# Minibinder design against a Fulvivirga DUF2283 domain-containing protein

Target sequence: MISLTDFQVLPFDKKCDFITVFADYILYREEAGTKHYLYLMKDYFVEVNYSPAEGKVLGIHAFKNIRLADAYLDHIDISDLYY

Starting binder sequence: MPKEMTPDEAYALFQSILREAMEEEGLDPDNPTVEDYRKVIKEASDVRFLAAFLLFARGLAKGDKRFNLPPEVKQFFAERYKELMGVDASGLLN

The predicted pose of the binder on its target:
Amino acid sequence: MISLTDFQVLPFDKKCDFITVFADYILYREEAGTKHYLYLMKDYFVEVNYSPAEGKVLGIHAFKNIRLADAYLDHIDISDLYY
Amino acid sequence: MPKEMTPDEAYALFQSILREAMEEEGLDPDNPTVEDYRKVIKEASDVRFLAAFLLFARGLAKGDKRFNLPPEVKQFFAERYKELMGVDASGLLN
């Protein structure tokens, strides 16, 4: 599995290739018209920022800082969890 | 662009994270005890723990009974989440 450091220096098209081949999609969130997709590599996350309005990926960011992933809990519909 | 994650794919990923962690600890992933869960939840890397937590909470929110683990295991997830993130998320796991 490619390391976080080696992933971070890849060209954009190679980042896309590695996500497609190796990453496991977990879930997404939407904020201000941008869709953010969270993927799991072996030991780090990768977030893909996608603009439906522009029809393109705005960015790809790899990280180990789990605090950057906590926004995804707001996507989970917790009303079903209470009953 | 990701494909839609099916319920079976979500459960398979959740299980693969837990099974890999059990194998790393020398535990039997086919017959895990509550104590086995406690060990792997406590020892998993922060990233793999949070991935498992998100899948677990999502599966429970979707009403998928395969995610309804014993209350003790749910507590282990909530406790580590609180240690890492500083907030009580036990309500997401009811």

The site on the DUF2283 protein spanned a set of strands, carrying Y25, I26, L27, L40 and F45, and a helical stretch carrying I66, D70 and L73. The 94-residue binder laid helix 3 across both. Its N-terminal loop and helix 1 met the strand side, and helix 4 met the helical side.

All structures and outcomes here were computed, and nothing was measured in a lab. Each variant was made from the running best and compared with it, and a mutation was carried forward only where stated.

## Helix contacts across the site

The first mutation, L13I, changed a leucine in binder helix 1 that rested against target D24. The variant was expected to bind about as well as the starting design. Isoleucine still met D24, so the two isomers seemed interchangeable here, even though binder M5 and L54 also gained contact with target I26.

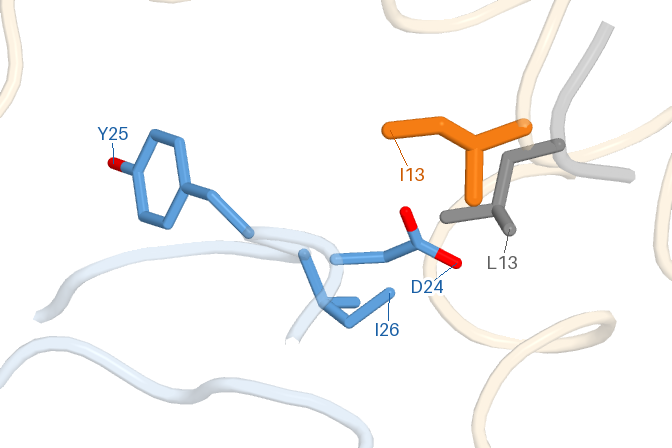
L13I beside target D24, Y25 and I26, with the old side chain gray, the new one orange and target residues blue. Each close-up shows one of several predicted models, with close polar atoms joined by dashes; the text counts only contacts that most of the models share.

In helix 4, M85F replaced a methionine lying against target I66, R67 and D70. Predicted binding hardly moved. The ring met the same three residues, and a new hydrogen bond from the backbone of binder L84 to target R67 brought no evident benefit.

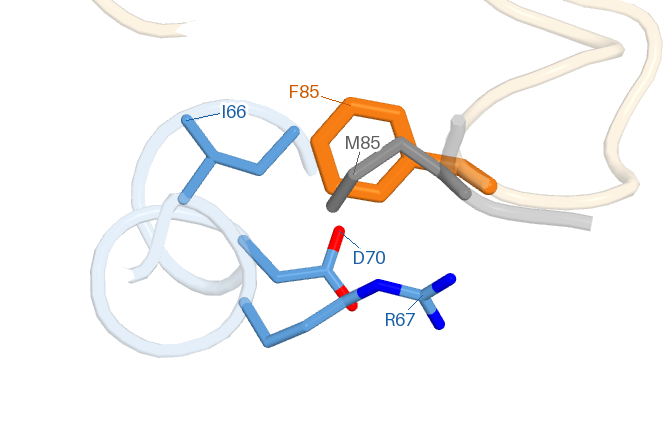
M85F with target I66, R67 and D70.

R48Y exchanged a helix 3 arginine that hydrogen-bonded to the backbone of target K42. This variant was expected to be a weaker binder. Tyrosine only grazed K42, although binder M5 and L84 gained contacts elsewhere. The lost bond need not have been the cause, since a bulky, rigid ring may simply have suited this target loop poorly.

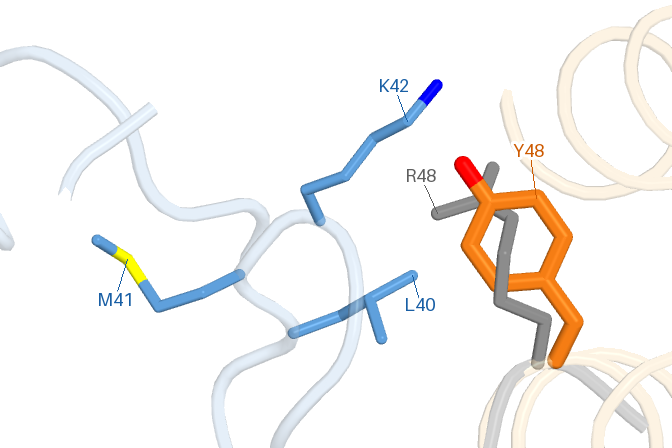
R48Y next to target L40, M41 and K42.

Further along helix 3, A57V enlarged an alanine that only just reached target I76. A stronger binder was expected, and the variant became the running best. Valine settled against both L73 and I76 of the target, and the added nonpolar contact may have helped, at least in this version of the binder.

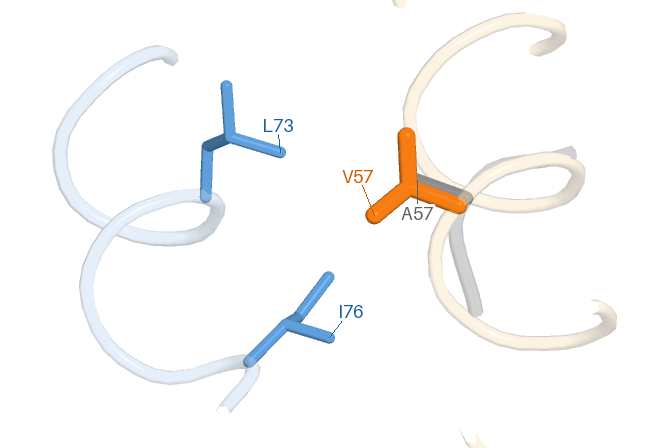
A57V with target L73 and I76.

F53N put a small amide in place of a helix 3 ring that leaned on target L73. The result was expected to be a much weaker binder. Asparagine formed a hydrogen bond to target Y82 but left L73. Binder L92 also lost L73, and binder M85 lost target R67. A polar bond probably could not make up for uncovering a hydrophobic patch.

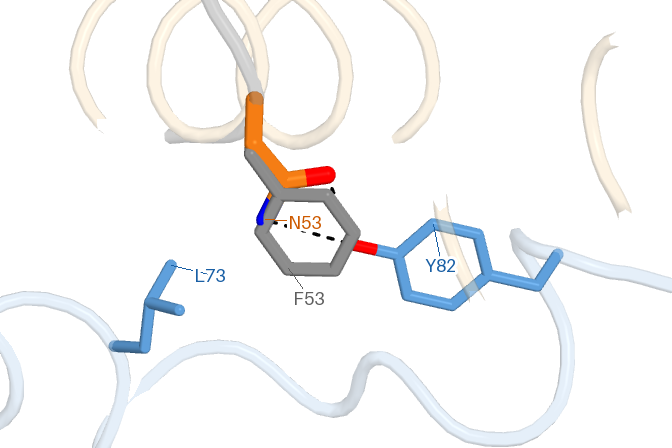
F53N near target L73 and Y82.

R48N shortened the binder arginine that bonded to the backbone of target K42 while sitting near that lysine's positive charge. Binding was expected to stay about the same. Asparagine kept the bond without the charge, binder L50 and Y81 reached target D70, and binder R58 reached target L27. The charge repulsion had apparently cost little.

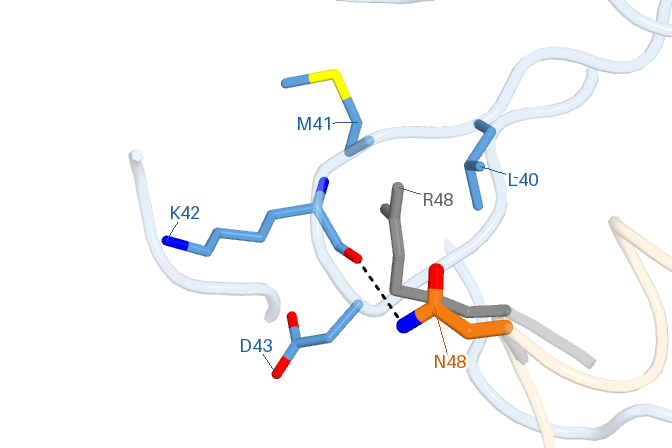
R48N beside target L40, M41, K42 and D43.

## Helix 4 and the edges of the interface

M85L again altered the binder methionine that touched target I66, R67 and D70. The variant was expected to be a stronger binder and took over as the running best. Leucine kept all three partners, while binder L50 and Y81 came against target D70. Its compact, branched shape may have seated the helices better than methionine or phenylalanine did, although the same D70 contacts had appeared with R48N without a gain.

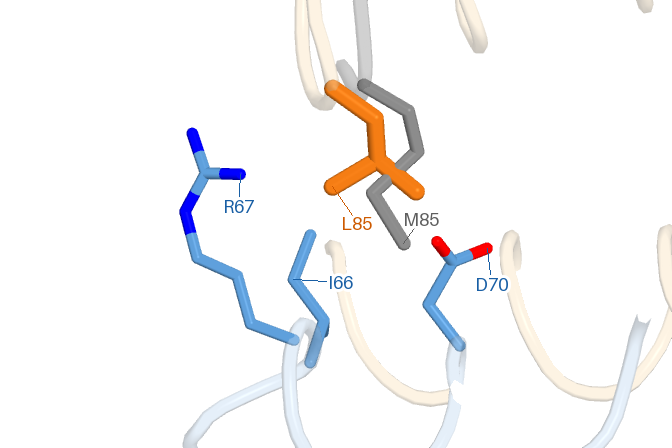
M85L with target I66, R67 and D70.

E23R reversed the charge of a helix 1 residue that had no consistent contact with the target. The expected binding was neither stronger nor weaker. Arginine found no lasting partner either, so the position was probably too remote to matter.

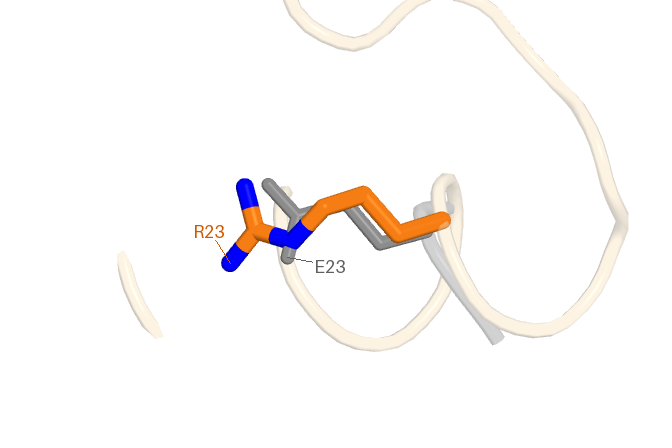
E23R on the binder, with no target residue near enough to be drawn.

At the binder's N-terminus, M1Y replaced a methionine resting on target Y37 and Y50. A weaker binder was expected. Tyrosine kept Y50 but traded Y37 for the target's V57. The flexible methionine may have fitted these aromatic residues more easily than another ring could.

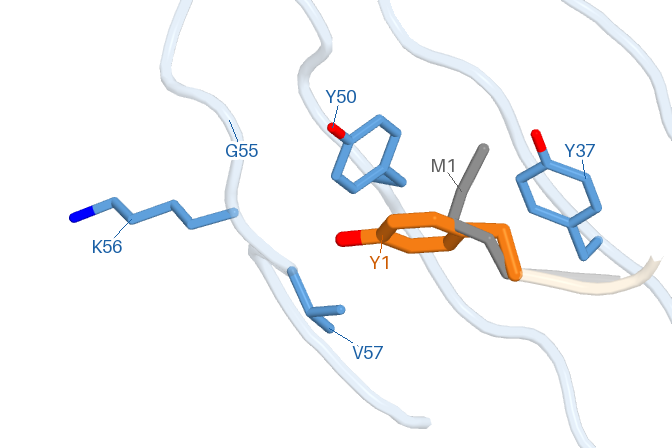
M1Y among target Y37, Y50, G55, K56 and V57.

L84Y changed a helix 4 leucine that sat against target I66. This was expected to give a much weaker binder. Tyrosine still touched I66, and its backbone bonded to target R67, but binder M5 lost target Y25, binder L50 lost target D70, and binder R48 lost its bond to target K42. Such scattered losses suggested that the larger ring had shifted the whole binder.

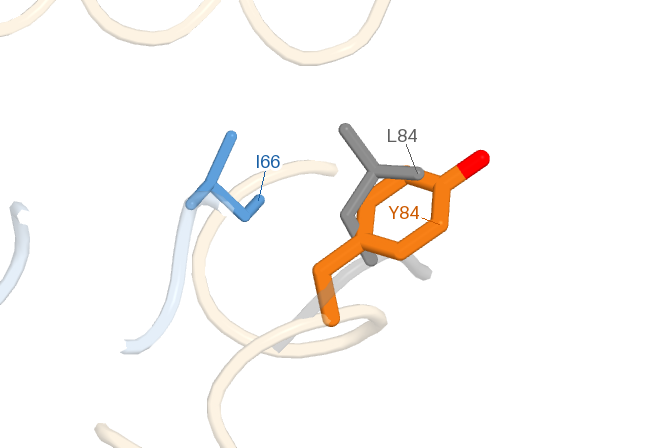
L84Y next to target I66.

R48L removed the binder arginine that, in this running best, bonded to the backbones of target M41 and K42 and lay near the latter's charge. No real change in binding was expected. Leucine merely brushed target L40 and K42, and binder S45 lost its hydrogen bond to target D43. These bonds to the target loop therefore looked dispensable.

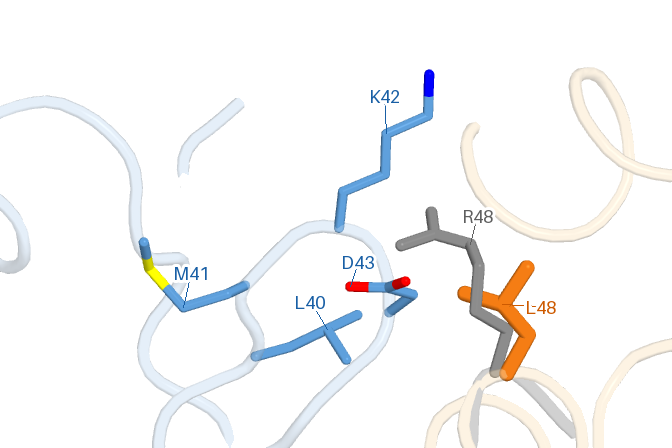
R48L with target L40, M41, K42 and D43.

In the binder's N-terminal loop, E4W replaced a glutamate that touched target Y83. The variant was expected to bind much like the running best. Tryptophan lay against target Y82 instead, perhaps just exchanging one peripheral contact for another.

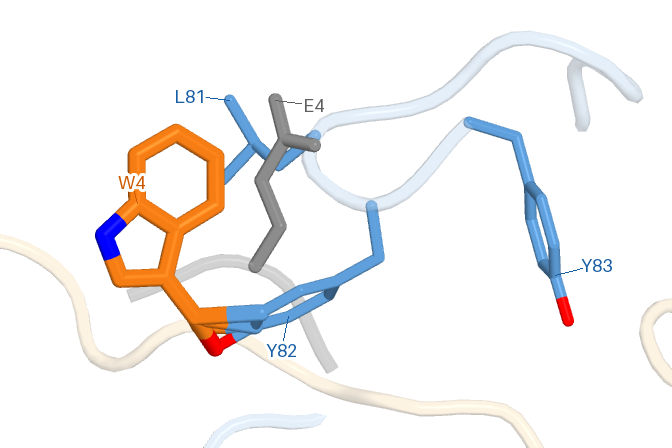
E4W near target L81, Y82 and Y83.

## Helix 3 and the N-terminal loop

L50R introduced a charge where a helix 3 leucine nestled among target F45, I66, A69 and D70. The variant was expected to be a far weaker binder. Arginine made a salt bridge to target D70, bonded to the backbone of A69 and touched F45, I66, A69 and L73, while binder Y81 and L85 lost D70. Burying a long, charged side chain in a largely nonpolar pocket probably cost more than the new bonds returned.

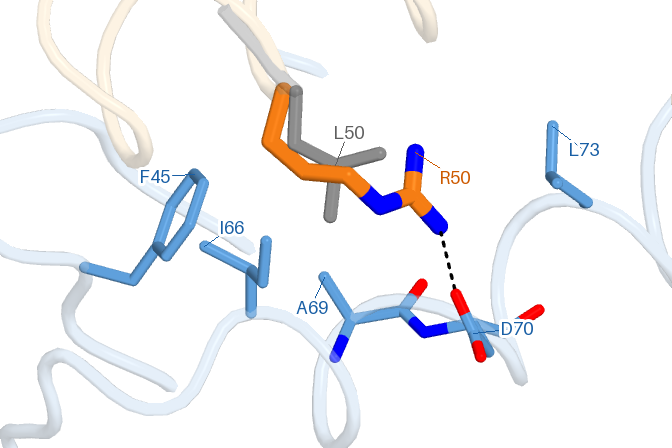
L50R among target F45, I66, A69, D70 and L73.

K62G removed a helix 3 lysine side chain that had no regular partner on the target. Expected binding was essentially unchanged. Glycine had no partner either, and a new hydrogen bond from binder R58 to the backbone of target I26 seemed to add little.

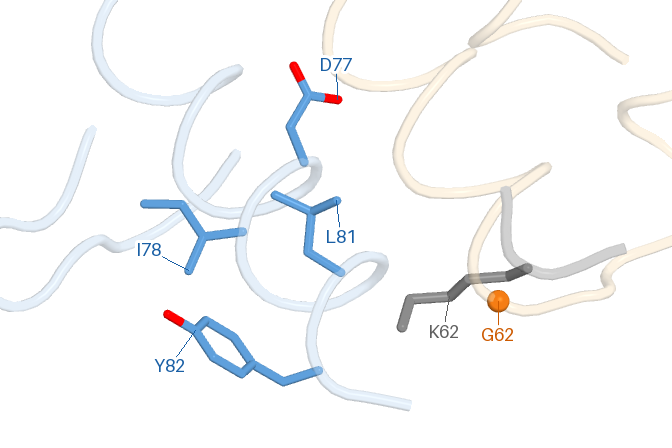
K62G with target D77, I78, L81 and Y82.

M5N placed an amide where a binder loop methionine rested on target Y25. The design was expected to be a stronger binder, making it the new running best. Asparagine stayed against Y25 and hydrogen-bonded to its backbone. Binder P2 gained target V48 and Y50, and the backbone of binder K3 bonded to target Y39, though binder S45 lost its bond to target D43. The amide likely helped anchor the loop along the target's strands.

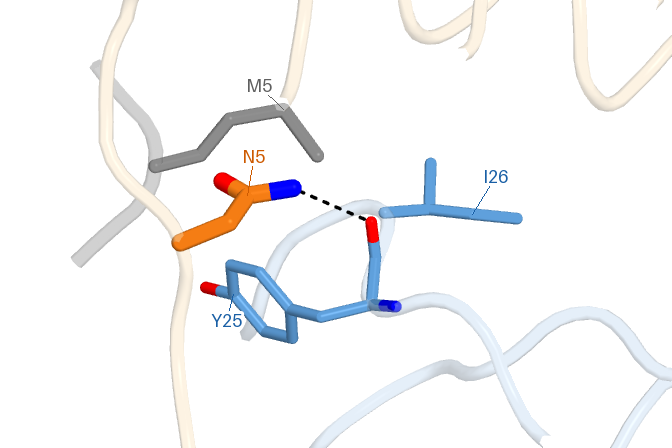
M5N beside target Y25 and I26.

K3R changed the binder lysine whose backbone now bonded to target Y39. Predicted binding stayed level. Arginine kept that bond, lay against Y39 and added hydrogen bonds to the backbones of target I19 and A23. The contacts did not explain why this brought no gain.

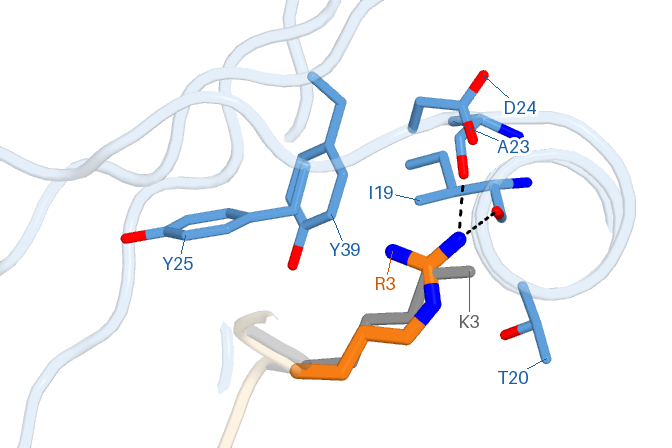
K3R with target I19, A23, Y39 and nearby residues.

In helix 3, R58K swapped an arginine that bonded to the backbone of target I26. The variant was expected to be a comparable binder. Lysine made the same bond, suggesting that either long, basic side chain could serve as the donor.

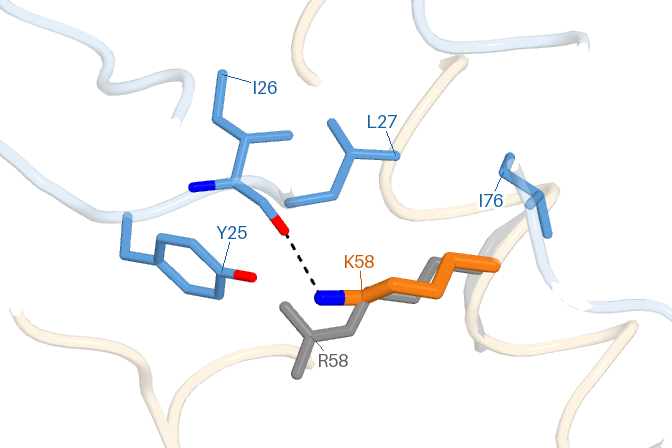
R58K near target Y25, I26, L27 and I76.

V57A restored the binder's original alanine where valine lay against target L73 and I76. Binding was expected to be about the same, so the running best kept valine. Alanine scarcely reached either residue, and binder L50 and Y81 lost target D70. Valine's earlier advantage may have faded once M85L and M5N were present, though no variant separated their roles in this.

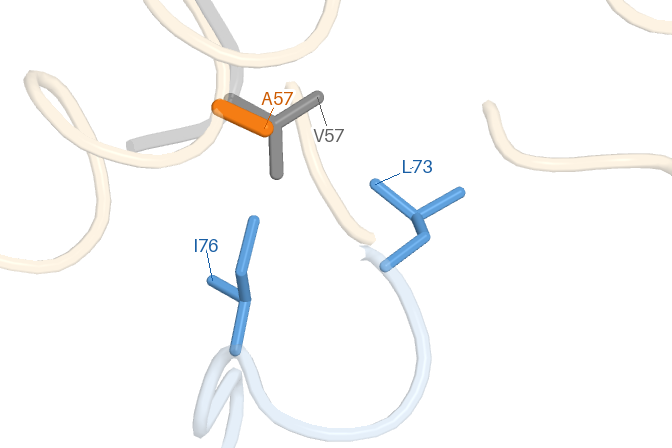
V57A with target L73 and I76.

## The whole interface

The best design overall carried A57V, M85L and M5N. It was expected to be a much stronger binder than the starting design, and its interface was predicted with confidence.

Final binder sequence: MPKENTPDEAYALFQSILREAMEEEGLDPDNPTVEDYRKVIKEASDVRFLAAFLLFVRGLAKGDKRFNLPPEVKQFFAERYKELLGVDASGLLN

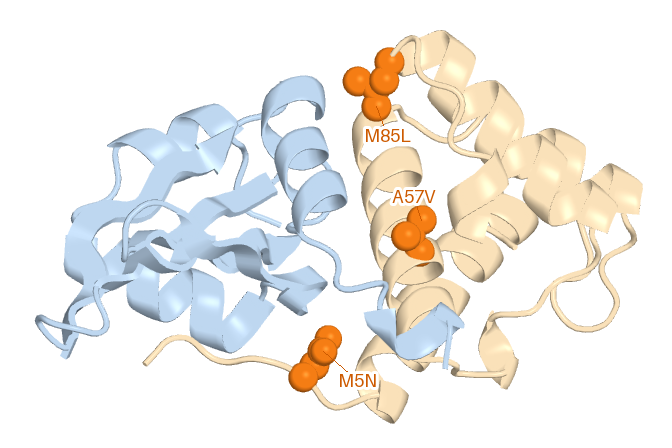
The final complex, with the target pale blue, the binder pale orange and side chains that differ from the start as orange spheres.

The predictions favored a hydrophobic face on binder helix 3, with leucine at 50 against target F45, I66 and A69, and phenylalanine at 53 on target L73. Valine at binder position 57 extended that face to target I76, though its benefit depended on the rest of the design. In helix 4, they favored leucines at 84 and 85 against target I66. In the binder's N-terminal loop, they preferred methionine to tyrosine at 1, and an asparagine at 5 that could bond to the backbone of target Y25.

They disfavored arginine at binder position 50, asparagine at 53 and tyrosine at 84 most strongly, although each made a new hydrogen bond. Binder position 48 accepted arginine, asparagine or leucine but fared worse with tyrosine, and the substitutions tried at 3, 4, 13, 23, 58 and 62 made little difference. Overall, predicted binding was best served by well-fitted nonpolar side chains at the center of the site and a small polar anchor at its edge.